The binder covers a helical surface on an ArCOG06342 family protein, where a tryptophan, two methionines and a few other nonpolar side chains lie among many charged ones. All structures and binding outcomes here come from computer prediction, and none has been measured in an assay.

Target sequence: MSQATFDDDLFEDAASEMRADVEASLDEARGALPEADAVWDVDADNTLGVLNALRSALDVEDAEDHLVDAKKWYTMGERADAFEDADDLAEEIEAVEDLLDDVTEAHEEVSDLASTVPQLRSALEEFEADDETEETDEEEADAEADADAEEAEA

Starting nanobody (VHH): DVQLVESGGGLVNPGGSLRLSCAASGRPDSDDIYGWFRQAPGKEREFVVAISSSGNRFDAVSLEGRFTISRDNAKNTVYLQINSLRPEDTAVYYCASLGDDGETRSLSLGLAFYWGQGTLVTVSS

In silico complex, binder last:
């Protein structure tokens, strides 16, 4: 019996099962990624609503978990010497990882803006109130004492 | 770090059965993957079977299903049931674990692979 023939048959069967485990985890990761329309066609009444909806659409914790599972199966298969040629699996894992890195970075940037934009709005409102009543910065300490002026705006 | 300690090896007759245990300590995680490998005298270490965190099994086809892995996450213990033992199953059996290296938000390949010390199984009359 040829060692190569017997070993090749056993290798292909094991490689097929381990490839399926890697691919199943990658499919779960891809399915947990946001759809392109979900990050583009956001419907909300104001800027903060858009930012919160986008932040929610960019939450990919499930996709990250599935990618880690794919990496675990890929690493176990490499250590088991079960793959005949694993370059395509490595490329698939890298492609999903690169995309998740981009989405995660976007999630962080949107989260920062969702905090920063309301603060900027408040600062601009405060600056406008000061400009209408006084020009000096000393009036900001007194402006808290003049909360009644804001009620007149209401 | 994870530390793995195998036990249950010994001398067994052909056709017999044996159950190996692998106790994980240190910082094991229920999401870790576990596996069994073996190394016969003068041969390369070879894969036997693995089990995922969800309980899915992957085993070497050449072993004809005689090796069954199971895990008890409450005890952080992995088992290998070996049935219909043959003289060619004589080897040192190693438990292995594969998990995250502790970086919770890293998407880089941060996996940690640990080995136990091995337990000897000898199949002879």
């Amino acid at each position: 019996m040829s060692q190569a023939t017997f070993d090749d048959d056993l290798f292909e069967d094991a490689a097929s099962e381990m490839r399926a485990d890697v691919e199943a985890s990658l499919d779960e990761a891809r399915g947990a990624l946001p759809e392109a329309d979900a990050v583009w066609d956001v419907d909300a009444d104001n800027t903060l609503g858009v930012l919160n909806a986008l932040r929610s659409a960019l939450d990919v914790e499930d996709a990250e978990d599935h990618l880690v599972d794919a990496k675990k199966w890929y690493t176990m298969g490499e250590r088991a010497d079960a793959f005949e040629d694993a370059d395509d699996l490595a490329e698939e894992i890298e492609a999903v990882e690169d995309l998740l890195d981009d989405v995660t970075e976007a999630h962080e940037e949107v989260s920062d803006l969702a905090s920063t934009v309301p603060q900027l709005r408040s600062a601009l409102e405060e600056f406008e109130a000061d400009d209408e009543t006084e020009e000096t910065d000393e009036e900001e300490a007194d402006a808290e004492a003049d909360a009644d002026a804001e009620e007149a705006e209401a | 770090d994870v530390q793995l300690v195998e036990s249950g090896g010994g001398l067994v007759n052909p056709g017999g059965s044996l159950r190996l245990s692998c106790a994980a300590s240190g910082r094991p995680d229920s999401d870790d993957i576990y596996g069994w490998f073996r190394q016969a005298p003068g041969k390369e270490r070879e894969f036997v079977v693995a089990i995922s965190s969800s309980g899915n099994r992957f085993d070497a086809v050449s072993l004809e299903g005689r090796f069954t892995i199971s895990r008890d996450n409450a005890k952080n213990t992995v088992y290998l049931q070996i049935n219909s033992l043959r003289p060619e199953d004589t080897a040192v059996y190693y438990c292995a674990s594969l998990g995250d290296d502790g970086e919770t938000r890293s998407l880089s390949l941060g996996l940690a692979f640990y080995w136990g010390q091995g337990t000897l199984v000898t199949v002879s009359s």

Positions are numbered sequentially along each chain, not by an antibody scheme. Each design is compared with the reference, the best design so far. The first reference is the starting nanobody, for which no reliable binding pose is predicted.

## Design 1: all three loops

What happens with I to L at position 33 (CDR1), S to G at 52 and S to W at 53 (CDR2), and R to K at 105 (CDR3)?

Result: Predicted binding is much stronger, and this becomes the reference. A pose emerges in which L33 rests against the target's K72, W73 and M76, and W53 against D69, K72 and W73. G52 grazes W73, while K105 touches target E64 and forms a salt bridge with target D101. Covering the exposed tryptophan and methionine plausibly helps, though the four substitutions share the credit.

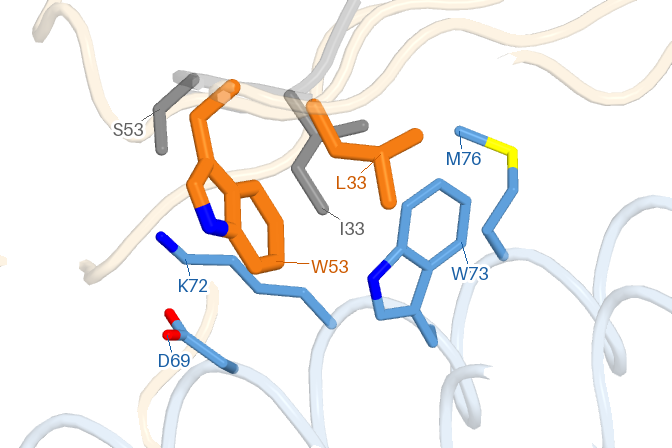
I to L at 33 and S to W at 53, with old side chains gray, new ones orange, and target D69, K72, W73 and M76 blue. Dashes in these pictures mark polar contacts in a single prediction; the text follows the consensus of the predictions, so the two can differ.

## Design 2: positions 35 and 107

How does the binder take G to L at position 35 (CDR1) with L to I at 107 (CDR3)?

Result: Predicted affinity falls sharply, so the reference stays. G35 only brushed target M76 and L107 had no stable contact, yet the pose becomes unreliable. Leucine may crowd the space glycine left open, but the two effects cannot be separated.

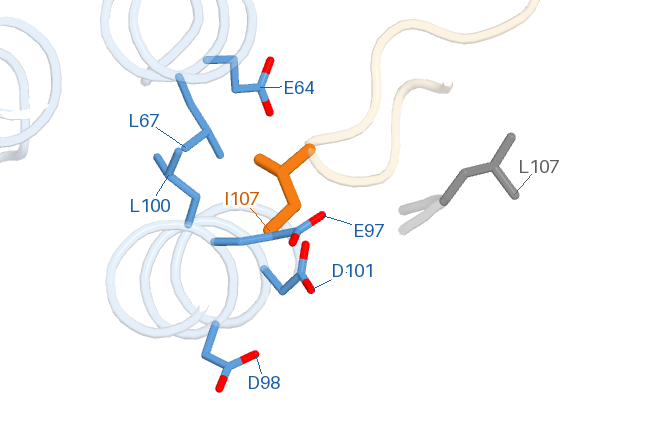
L to I at 107, overlaid on the earlier pose near target E64, L100 and D101.

## Design 3: positions 58 and 109

What about F to N at position 58 (CDR2) and L to I at 109 (CDR3)?

Result: The pair is predicted to be beneficial and is carried forward. F58 lay against target E17, M18, D21 and W73, whereas N58 makes no lasting contact. The pose shifts, and the binder's framework V61 takes over E17, M18 and W73. L109 leaned on target K71; I109 touches V68 and makes a backbone hydrogen bond to K71. Removing the ring may let the framework settle closer.

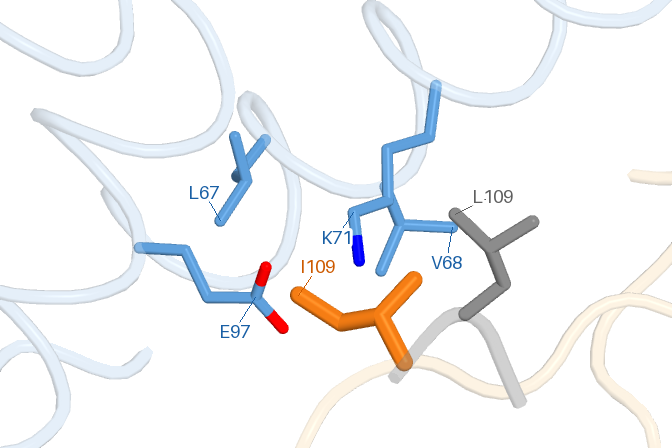
L to I at 109 beside target V68 and K71, with the old binder overlaid on the new pose.

## Design 4: position 56

Does N to S at position 56 (CDR2) matter?

Result: It is predicted to diminish binding and is dropped. Neither residue holds a contact with the target, but the binder's V61 loses target M18. An indirect effect on loop shape is possible.

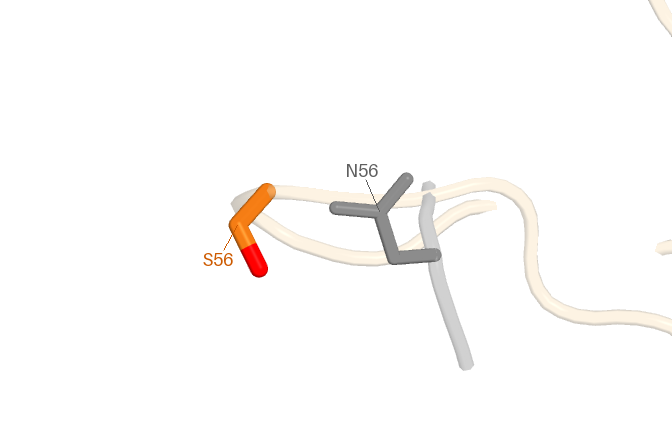
N to S at 56, old binder overlaid on the new pose, with no target residue close enough to draw.

## Design 5: positions 34 and 59

What follows from Y to L at position 34 (CDR1) and D to Y at 59 (CDR2)?

Result: The predicted effect is negative, and the reference stands. Position 34 loses its faint touch on target M76. D59 only grazed target W73, while Y59 packs against E17, M18, D21 and W73 and hydrogen bonds to the E17 backbone. But the pose moves: the binder's V61 loses E17 and M18, and W53 loses D69. New contacts can come at the expense of existing ones.

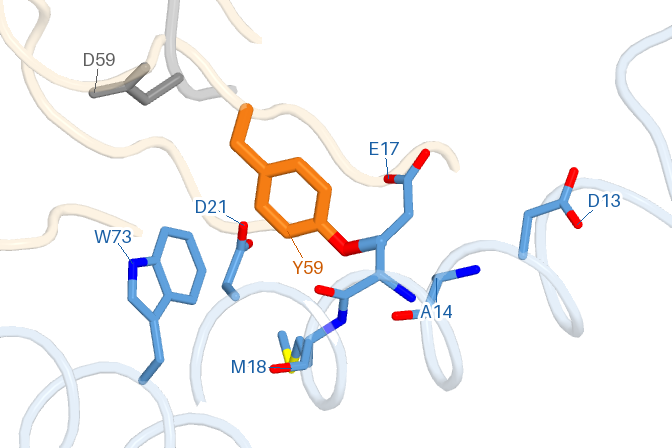
D to Y at 59, near target E17, M18, D21 and W73.

## Design 6: positions 35, 51, 59 and 106

How do G to P at position 35, I to F at 51 (CDR2), D to G at 59 and S to K at 106 (CDR3) fare together?

Result: Predicted binding is weaker, so none is kept. P35 presses on target M76 more than glycine did, but positions 51 and 59 lose their light touch on W73, and 106 still makes no steady contact. In a shifted pose, the binder's I109 trades V68 for Y74, A90 and I93, and its D31 loses a backbone hydrogen bond to K72. No single substitution can be blamed.

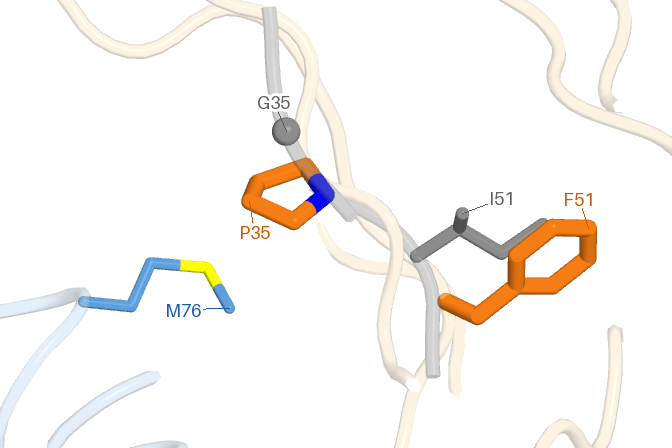
G to P at 35 and I to F at 51, with target M76.

## Design 7: position 33

What does L to P at position 33 do?

Result: It is predicted to be strongly deleterious and is discarded. L33 bridged target K72, W73 and M76; with proline, no dependable pose remains. Proline has less reach and constrains the backbone, and either could undo that packing.

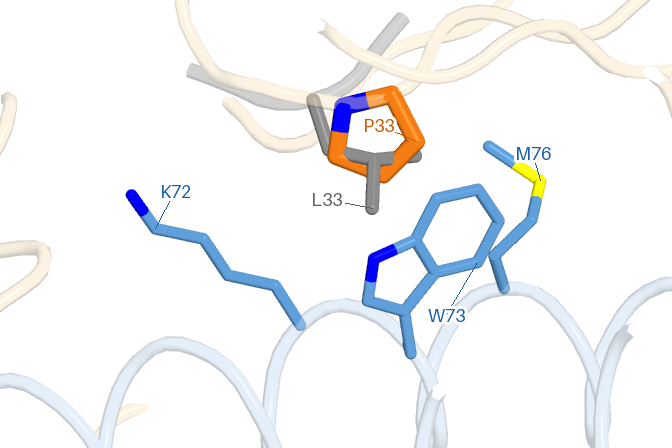
L to P at 33, facing target K72, W73 and M76.

## Design 8: position 108

What comes of S to G at position 108 (CDR3)?

Result: The substitution is predicted to be roughly neutral, and the reference is unchanged. Both residues just skim target E97, so the serine hydroxyl seems to contribute little. Elsewhere, the binder's E64 comes near the similarly charged target D7.

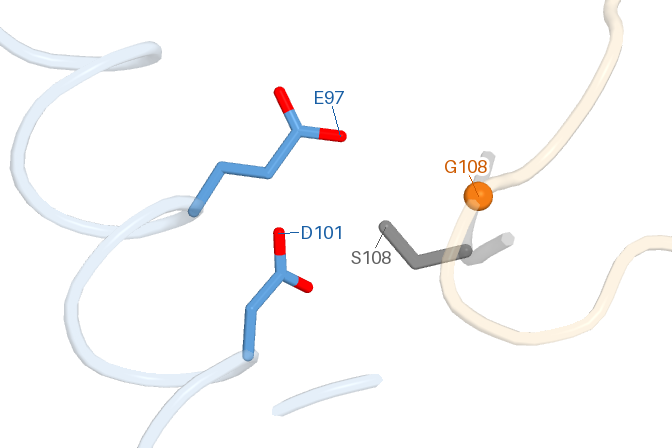
S to G at 108, near target E97 and D101.

## Design 9: position 33

And L to T at position 33?

Result: Predicted affinity drops steeply, and leucine stays. Its packing on target K72, W73 and M76 gives way to an uncertain pose. Threonine is shorter, more polar and, like the original isoleucine, branched next to the backbone. This spot appears to suit leucine's shape as well as its hydrophobicity.

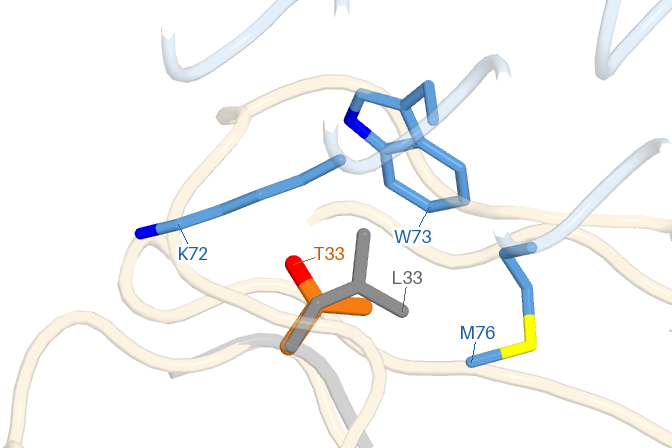
L to T at 33, overlaid on the earlier pose with target K72, W73 and M76.

## Design 10: position 113

What is the effect of F to L at position 113 (CDR3)?

Result: It is predicted to boost binding, giving a new reference. F113 touched target M76 and R79, while L113 keeps only R79. The binder's W53 loses D69, its I109 loses V68, and its D59 approaches the like-charged D21. These contacts do not explain the gain, though the smaller leucine may fit more easily along the arginine's nonpolar stem.

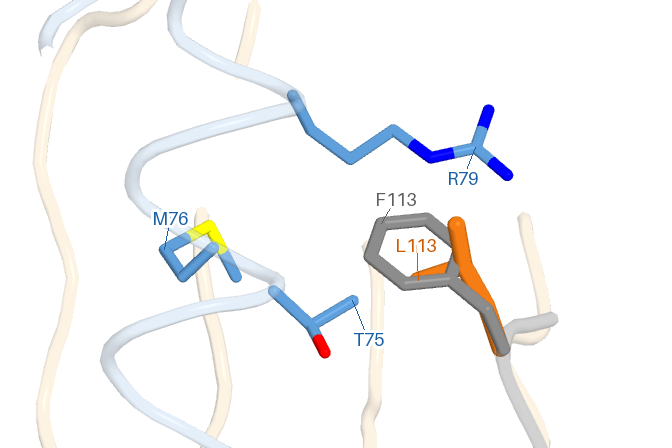
F to L at 113, beside target T75, M76 and R79.

## Design 11: position 58

What if N to F at position 58 restores the original residue?

Result: Predicted binding is far weaker, and N58 is retained. Although the asparagine has no steady target contact, replacing it leaves no trustworthy pose. Phenylalanine was accommodated in design 1, so it may conflict with the arrangement adopted since, in which the binder's V61 covers its former partners.

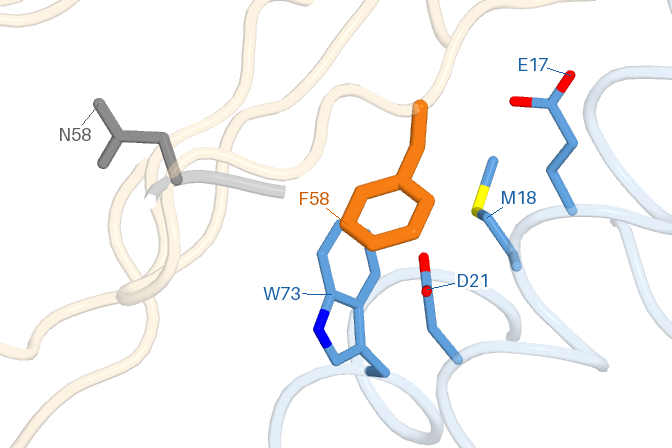
N to F at 58, overlaid on the earlier pose near target E17, M18, D21 and W73.

## Design 12: position 109

How does I to P at position 109 play out?

Result: The predicted effect is strongly negative, so isoleucine remains. I109 only brushes target K71 in the reference, yet with proline the binder cannot be placed confidently. Proline's rigid ring and missing amide hydrogen may distort CDR3.

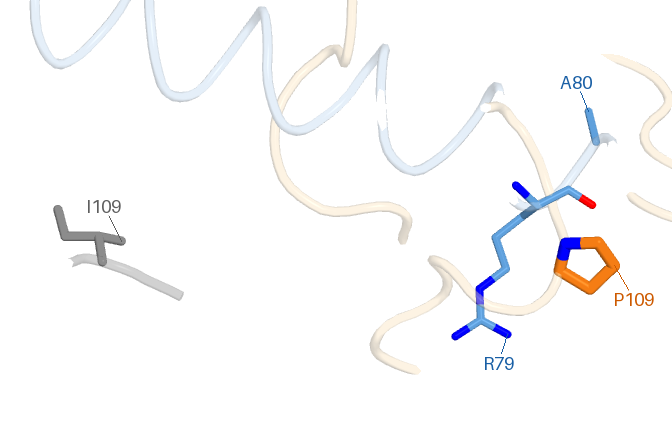
I to P at 109, overlaid on the earlier pose, with target R79 and A80.

## Design 13: positions 51, 54, 59 and 99

What about I to S at position 51, S to G at 54 (CDR2), D to P at 59 and G to Y at 99 (CDR3)?

Result: Predicted affinity falls a long way, and the set is dropped. The binder's I51, S54 and G99 lightly touched target W73, D69 and K72 respectively, and D59 packed on W73. No clear pose survives. Any benefit from removing the acid near target D21 is hidden among the other changes.

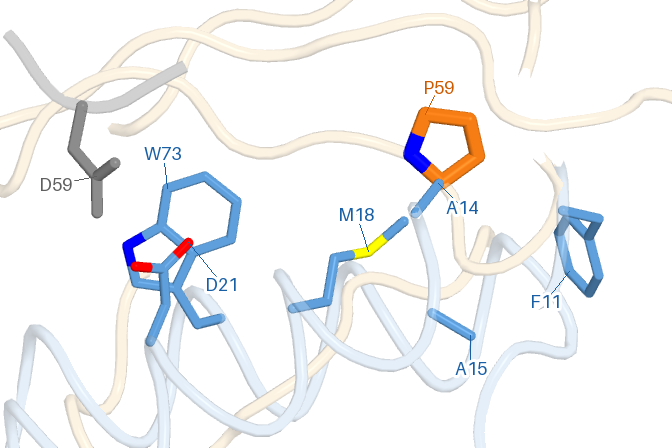
D to P at 59, overlaid on the earlier pose near target M18, D21 and W73.

## Design 14: positions 58 and 103

What happens when N to F at position 58 is paired with E to D at 103 (CDR3)?

Result: The pair is predicted to be highly deleterious and is not kept. Neither original residue has a stable target contact, but the pose again becomes unreliable. F58 did this alone, so we learn little about D103.

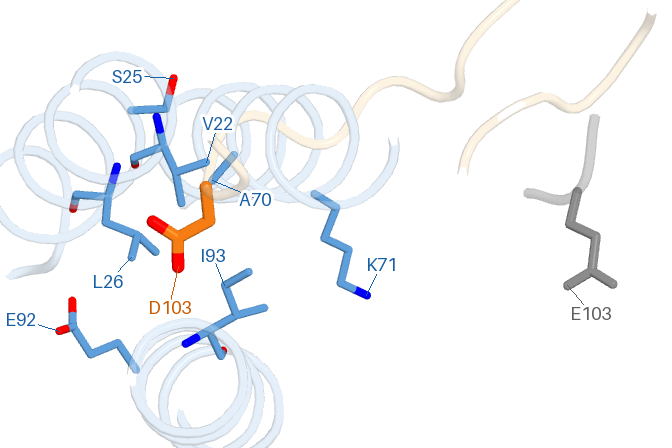
E to D at 103, overlaid on the earlier pose, with target residues including V22, K71 and E92.

## Design 15: position 110

What does G to T at position 110 (CDR3) bring?

Result: Predicted binding weakens, and the reference holds. Neither residue steadily touches the target, but the binder's A50 loses target M76. Glycine may allow a loop conformation that threonine resists.

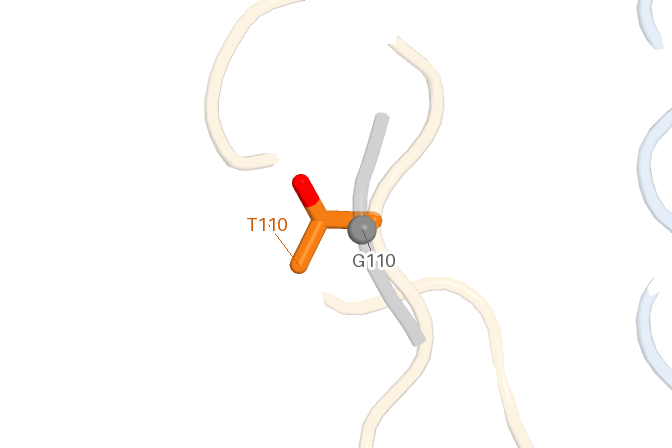
G to T at 110, with no target residue near enough to draw.

## Design 16: position 113

How does L to R at position 113 fare?

Result: It is predicted to diminish binding greatly and is set aside. R113 packs against target R79 as leucine did, but brings two positive charges together. That repulsion probably outweighs the new contacts made by the binder's I109 with target E64 and K71, and by its W115 with R79.

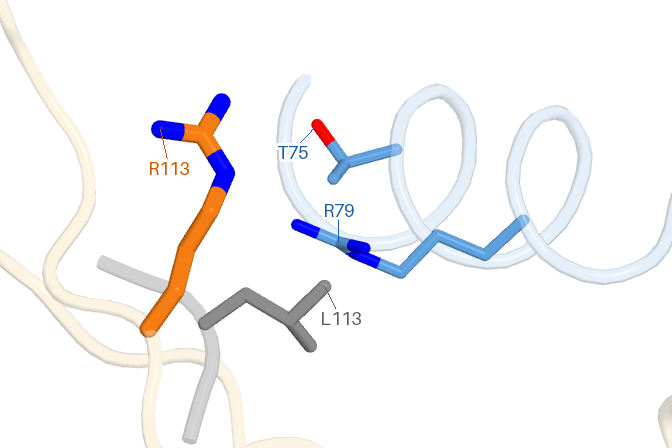
L to R at 113, next to target T75 and R79.

## What this target wants

The best overall is design 10, which carries the substitutions from designs 1, 3 and 10. Its predicted binding is much stronger than the starting nanobody's, with moderate confidence in the interface.

Final sequence: DVQLVESGGGLVNPGGSLRLSCAASGRPDSDDLYGWFRQAPGKEREFVVAIGWSGNRNDAVSLEGRFTISRDNAKNTVYLQINSLRPEDTAVYYCASLGDDGETKSLSIGLALYWGQGTLVTVSS

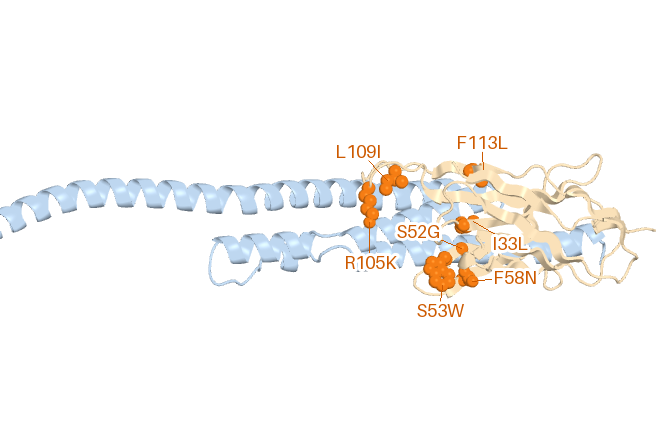
The final complex, with the target pale blue, the binder pale orange and side chains that differ from the start as orange spheres.

The predictions favor nonpolar cover over target K72, W73 and M76, with leucine at binder position 33 as the best-supported choice. Around it, the binder's A50 touches W73 and M76, and D31 makes a backbone hydrogen bond to K72. Framework residues, never varied here, extend the interface: F37 meets M76, R79 and A80, F47 meets M18 and A80, V61 meets A14, E17, M18 and W73, and L63 meets F11.

In CDR3, the binder's L98, L107 and L111 rest largely on charged or polar side chains, including target E64, K71, K72 and T75. At 113, facing R79, the predictions prefer leucine to phenylalanine and strongly disfavor arginine.

They also favor keeping the binder's N56, N58 and G110, although none makes a steady contact. The substitutions to avoid are proline or threonine at 33, proline at 109 and, in this background, phenylalanine at 58.